# Designing a nanobody against head completion protein gp16

Our target is head completion protein gp16, from unclassified Caudoviricetes.

Target sequence: MYEEFPDVITFQSYVEQSNGEGGKTYKWVDEFTAAAHVQPISQEEYYKAQQLQTPIGYNIYTPYDDRIDKKMRVIYRGKIVTFIGDPVDLSGLQEITRIKGKEDGAYVG

Starting nanobody, numbered sequentially like the target: EVQLVESGGGLVQPGGSLRLSCAASGRTDNVEQMGWYRQAPGKGRELVAGIIVIFGYKGYADSVKGRFTISRDNAKNTLYLQMNSLRPEDTAVYYCAFDILDLSSRDGPNEYYWGQGTLVTVSS

Every structure and binding effect you will see here is a computed prediction, and none has been measured.

## CDR2 and CDR3

We begin with F55D. In the nanobody's CDR2, F55 rests against the target's E4, F5, H37, Y61 and I96. The mutant ranks worse, and the starting design remains our template. The model cannot place this mutant reliably, so we have no new contacts to inspect. Probably a short, charged side chain suits these rings and hydrocarbons poorly, especially beside the acidic E4.

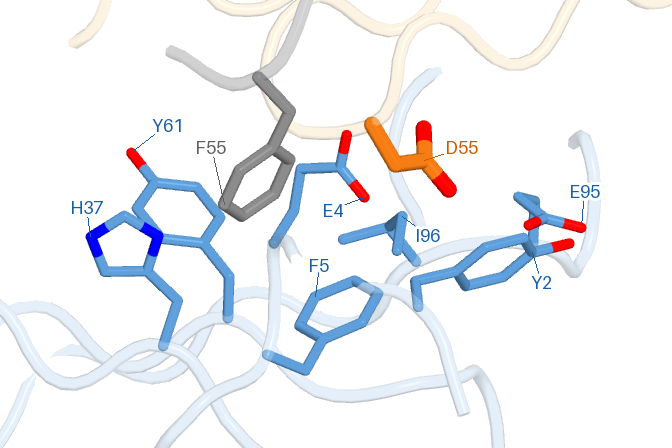
F55D near the target's F5, H37, Y61 and I96, with the old side chain gray, the new one orange and target residues blue. Here and below, any dashes link polar atoms that lie close in one sampled model; the text goes by what most predictions agree on, which may be fewer bonds.

Now take Y57H/R106P. Y57, in CDR2, hydrogen-bonds to the target's E95 and lies against E95 and I96; R106, in CDR3, touches I41 and bonds to the backbone of P55. Computed binding goes up, and this becomes the template. H57 keeps E95 but leaves I96, P106 keeps only I41, and the binder's I54 loses Q39. Lost contacts hardly explain a gain. Proline may stiffen the loop, but we cannot credit either edit alone.

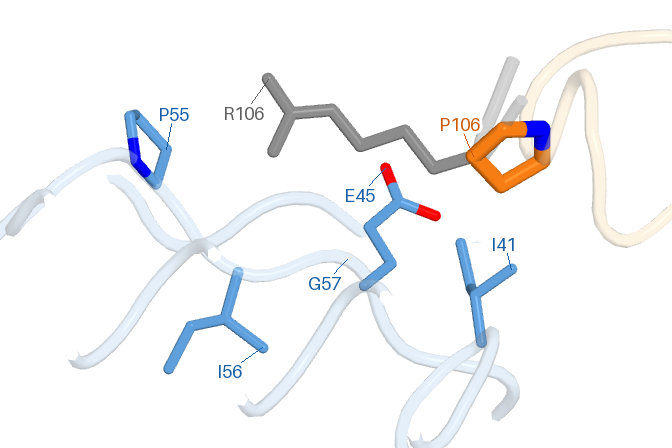
R106P beside the target's I41, P55 and G57.

D107T changes a CDR3 residue that leans on the target's I84. The ranking holds steady, and we keep the template. Threonine makes the same contact, which suggests that the negative charge contributes little here.

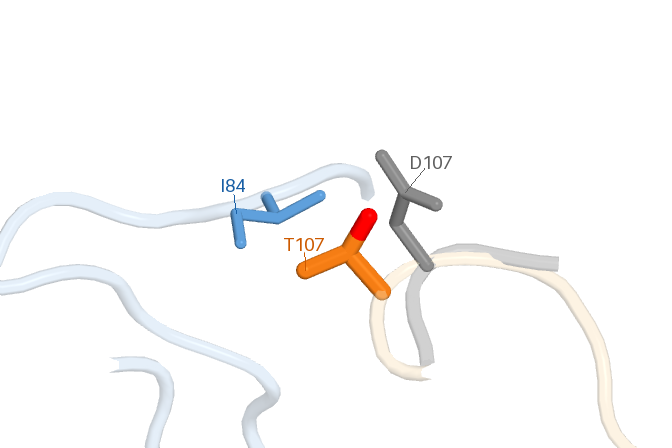
D107T beside the target's I84.

## CDR1 and the CDR3 loop

Consider Q33W/L101S. In CDR1, Q33 lies against the target's L90 and hydrogen-bonds to the backbone of S91, while L101 in CDR3 only grazes N59 and Y61. The calculation disfavors the pair, so the template stands. No dependable binding arrangement emerges. Tryptophan may be too bulky beside that target loop, or serine may support CDR3 less well; we cannot separate the two.

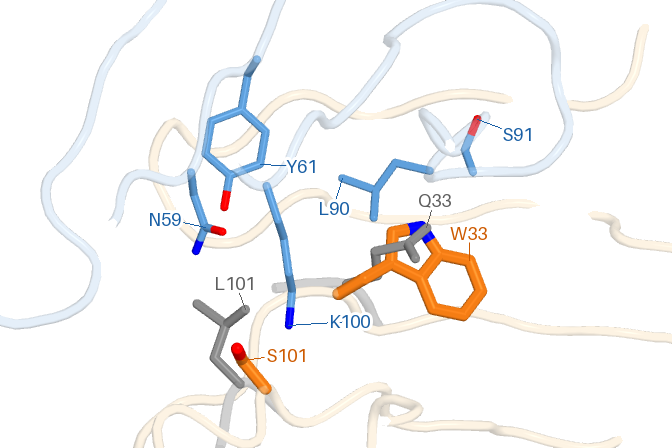
Q33W/L101S with the target's N59, Y61, L90 and S91.

Next is G108W. This CDR3 glycine has no side chain and meets the target through a backbone hydrogen bond to K100. Computed binding goes up sharply, and we have a new template. W108 keeps that bond, adds one to N59, and nestles against I41, Q43, G57, I84 and K100. The likely reason is that its broad ring covers surface that glycine left empty, while the ring NH offers a hydrogen bond.

The rest of the binder adjusts too. E32 gains a bond to N59, I52 reaches Y61, and Q33 switches from the backbone of S91 to that of L90. H57 lies less closely against E95, and P106 leaves I41.

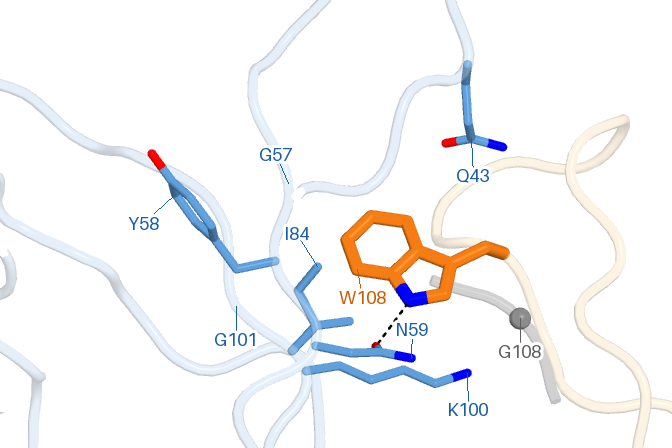
G108W among the target's Q43, G57, N59, I84 and K100, with the old binder laid onto the new pose.

What about S105A? This CDR3 serine hydrogen-bonds through its backbone to the target's Q43. The calculation has no preference, and the template stays. Alanine makes the same backbone bond, so the hydroxyl appears dispensable.

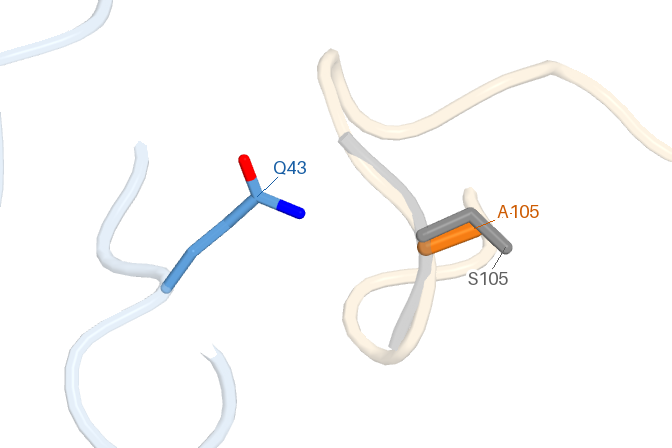
S105A beside the target's Q43.

H57Y/L101Q restores the CDR2 tyrosine and changes CDR3. In the template, H57 bonds to the target's E4 and E95 and touches I96, while L101 brushes I41 and N59. The mutant ranks level with the template and is not carried forward. Y57 holds E95 and I96 without the bond to E4. Q101 bonds to N59, but E32 loses its own bond there, and Q33 loses its bond to L90. These exchanges may simply cancel.

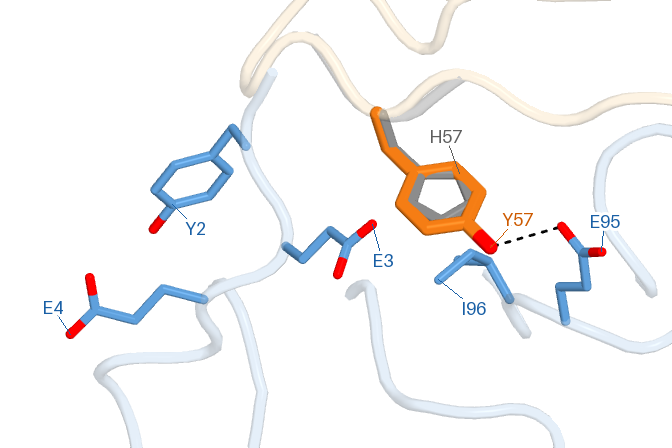
H57Y near the target's E4, E95 and I96.

## The target's strands and the L90–E95 loop

With E32P we return to CDR1. E32 forms a salt bridge with the target's R98, hydrogen-bonds to N59 and Y61, and lies against Y61 and L90. This mutant ranks far worse and is dropped. Proline manages only a glancing contact with Y61, and the bonds from Q33 to L90 and from H57 to E4 also vanish. We infer that the carboxylate anchors the binder on these strands, though proline could also distort CDR1.

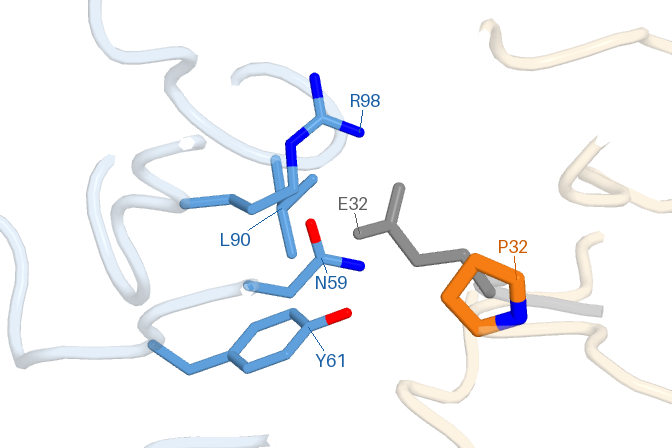
E32P with the target's N59, Y61, L90 and R98.

G59M adds a side chain in CDR2, where glycine scarcely reaches the target's L93 and E95. Computed binding is essentially unchanged, as is our template. Methionine settles against S91 and E95, but E32 loses contact with L90 and Q33 loses its bond there. Added surface seems to help little when neighbors give theirs up.

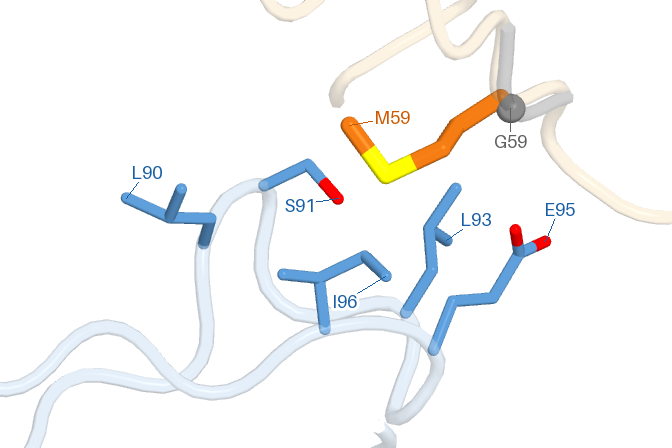
G59M beside the target's S91, L93 and E95.

Both edits in L101S/P109W fall in CDR3. L101 lightly touches the target's I41 and N59, and P109 lightly touches K100. The calculation strongly disfavors this mutant, and we discard it. S101 just skims K100, and W109 finds no lasting partner. Although E32 moves against R98 and F55 against I96, the binder loses the E32 bond to N59, the H57 bond to E4 and the I52 contact with Y61. The original residues may shape the loop around W108. Both mutants containing L101S rank worse, but neither tests it alone.

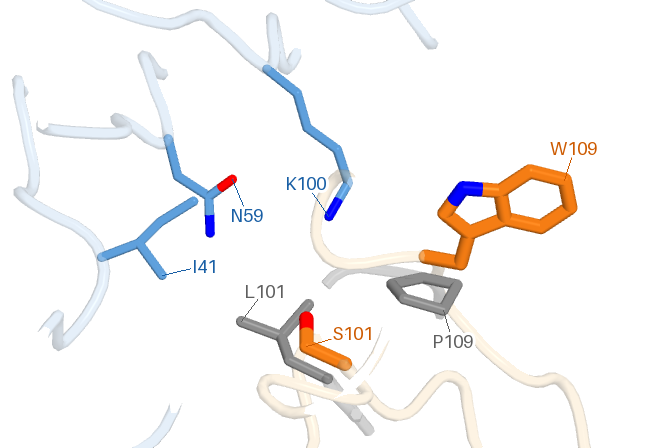
L101S/P109W near the target's I41, N59 and K100.

## CDR3 at the Y46 helix, and CDR1 at L90

P106A edits a CDR3 proline that now sits against Y46, in a target helix. The ranking hardly moves, so proline stays. Alanine touches Y46 as well, suggesting that a small nonpolar group suffices and that proline's rigidity is not needed in this template.

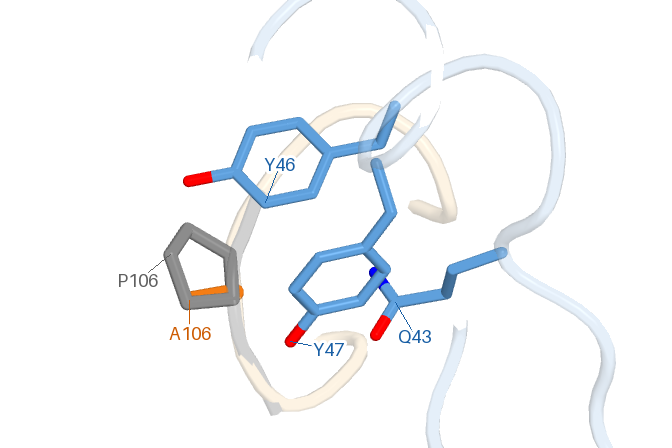
P106A beside the target's Q43, Y46 and Y47.

In Q33L, the old CDR1 glutamine rests on the target's L90 and bonds to its backbone. The mutant is neither favored nor disfavored, and we leave it behind. Leucine lies against S91 instead, while the binder's I54 loses H37. Apparently a similarly sized nonpolar side chain can stand in for the hydrogen bond.

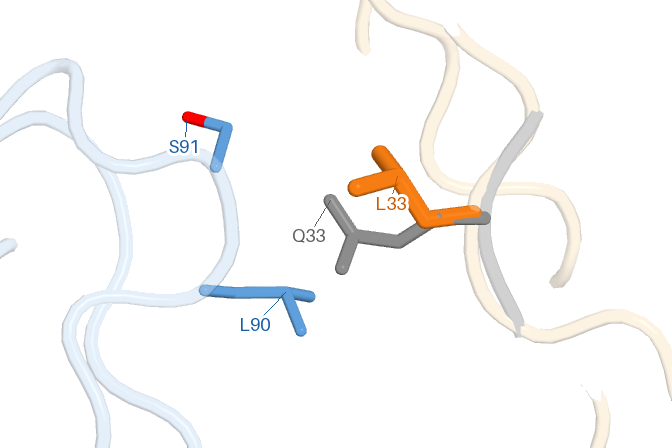
Q33L beside the target's L90 and S91.

## The surface around H37 and Y61

F55L takes us back to the CDR2 phenylalanine, which here contacts the target's E4, F5, H37 and Y61. The calculation favors it, and it becomes the template. Leucine keeps F5, H37 and Y61, and trades E4 for I96. Its branched side chain probably fits this largely nonpolar patch more snugly. Set beside F55D, this suggests that the site wants hydrophobic character but needs no aromatic ring.

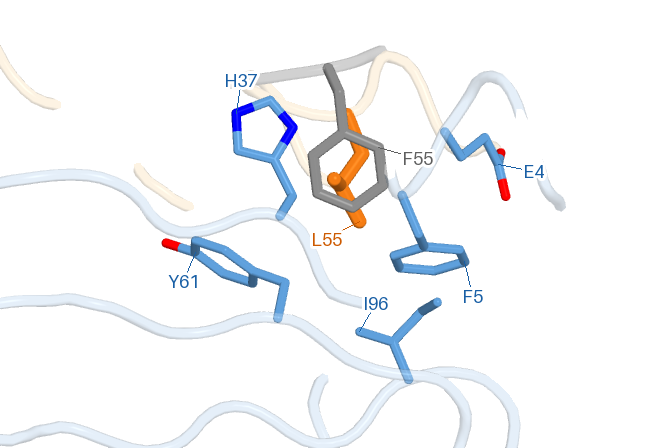
F55L among the target's E4, F5, H37, Y61 and I96.

L55F/S104F reverses that edit and adds a ring in CDR3. L55 contacts the target's F5, H37, Y61 and I96, while S104 only brushes Q43 and Y46. Computed binding goes down steeply, so the template is retained. F55 trades F5 for E4, and F104 merely grazes I41 and E45. Q33 gains a bond to S91, but E32 loses its N59 bond and L90 contact, and I52 loses Y61. The reversal plausibly explains part of the fall, and the bulk at 104 may add to it.

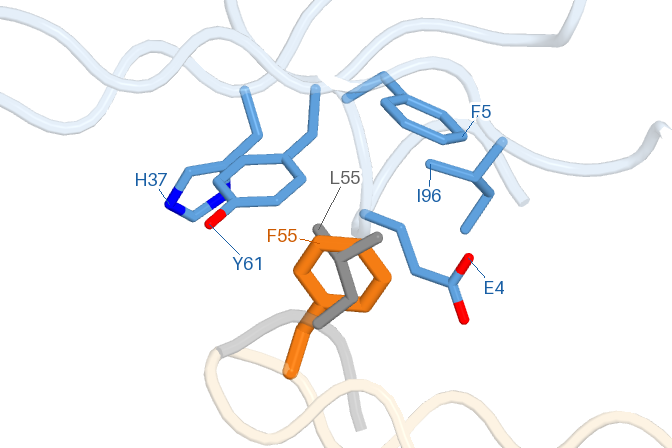
L55F among the target's E4, F5, H37, Y61 and I96.

Now look at E32R/I54T. In CDR1, E32 pairs with the target's R98, bonds to N59 and Y61, and touches L90; in CDR2, I54 covers H37, Q39 and Y61. The pair ranks far worse and is set aside. R32 bonds to the backbone of I41 instead, and T54 loses H37. The binder's D99 takes over the salt bridge to R98, and L101 and L103 reach I41 and S42. However, L55 leaves F5, and W108 loses its N59 bond and its side-chain contact with K100. A positive charge facing R98 is the natural suspect, consistent with E32P, although I54T may share the blame.

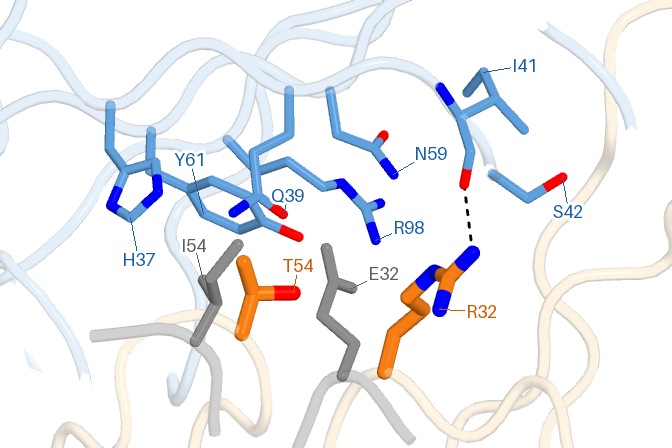
E32R/I54T with the target's H37, Q39, I41, Y61 and R98.

I54M changes that same CDR2 isoleucine, lying across the target's H37, Q39 and Y61. We see no real change in computed binding, and isoleucine stays. Methionine covers the same residues, so this surface seems tolerant of different nonpolar shapes.

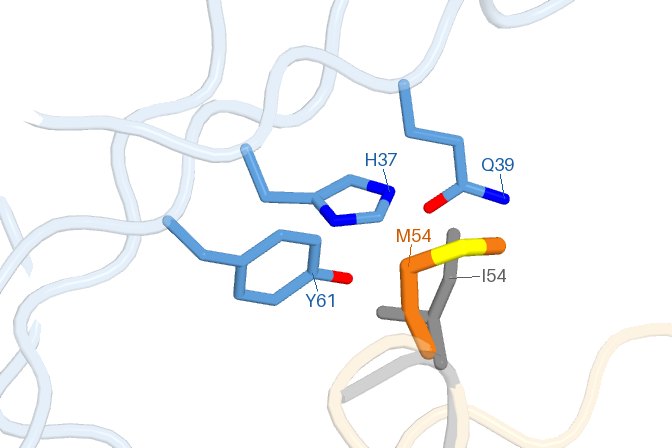
I54M against the target's H37, Q39 and Y61.

Nearby in CDR2 is I52Y, where isoleucine sits among the target's Y61, L90 and I96. Computed binding goes down, and the edit is not kept. Tyrosine retains L90 and I96 and hydrogen-bonds to S91 and E95, but it gives up Y61. Meanwhile, H57 loses its bond to E95 and its contact with I96. The larger ring probably gains its bonds at its neighbor's expense.

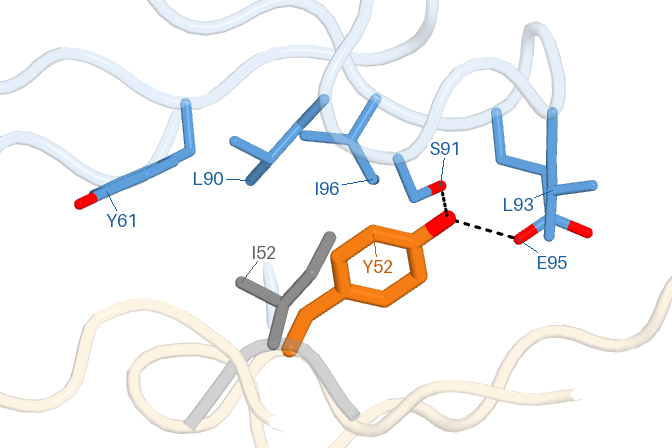
I52Y among the target's Y61, L90, S91, E95 and I96.

I54V/D107G shortens side chains in CDR2 and CDR3. I54 rests on the target's H37, Q39 and Y61, and D107 on I84. The mutant ranks alongside the template, which stays in place. Valine preserves the isoleucine's contacts, while G107 leaves I84 and makes a backbone bond to K100. Both positions look permissive, in line with I54M and D107T.

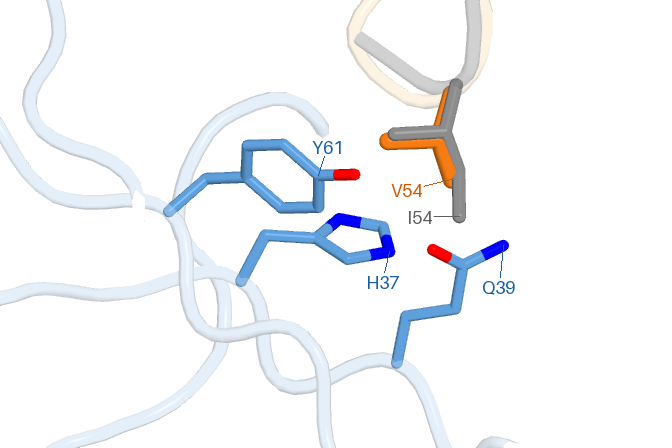
I54V against the target's H37, Q39 and Y61.

## The whole interface

The best design overall carries F55L/Y57H/R106P/G108W. It ranks far better than the starting nanobody, and its interface is predicted with confidence.

Final sequence: EVQLVESGGGLVQPGGSLRLSCAASGRTDNVEQMGWYRQAPGKGRELVAGIIVILGHKGYADSVKGRFTISRDNAKNTLYLQMNSLRPEDTAVYYCAFDILDLSSPDWPNEYYWGQGTLVTVSS

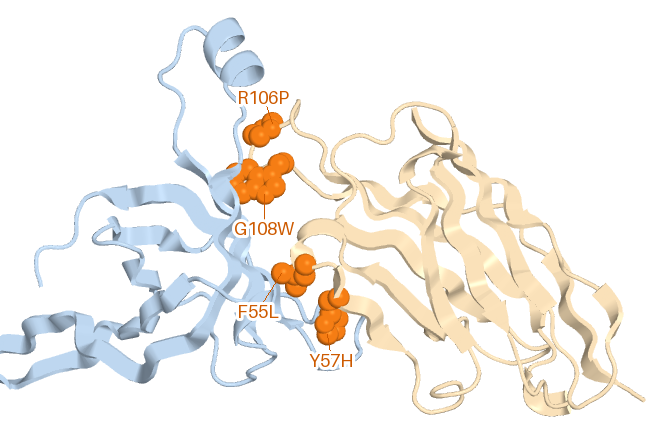
The final complex, with the target pale blue, the binder pale orange and the side chains that differ from the start as orange spheres.

So what does gp16 want from a binder? The predictions favor tryptophan at binder position 108, lying against the target's I41, G57, I84 and K100 and bonding to N59. They favor glutamate at 32, facing R98 and bonding to N59 and Y61. In CDR2 they favor aliphatic side chains around Y61: isoleucine at 52, leucine at 55, and isoleucine, methionine or valine at 54.

Around this core, the binder's H57 bonds to E4 and E95, L47 rests on S91 and L93, and N110 bonds to R98 and K100; the last two were never edited. The calculation tolerates substitutions at 33, 57, 59, 105, 106 and 107, without any clear gain from those tested singly.

The predictions argue against aspartate at 55, proline at 32 and tyrosine at 52. Less certainly, because these edits came in pairs, they warn against arginine at 32, threonine at 54, serine at 101, and large rings at 33, 104 or 109. Above all, they favor new contacts that leave the binder's hold around the target's N59, Y61 and R98 intact.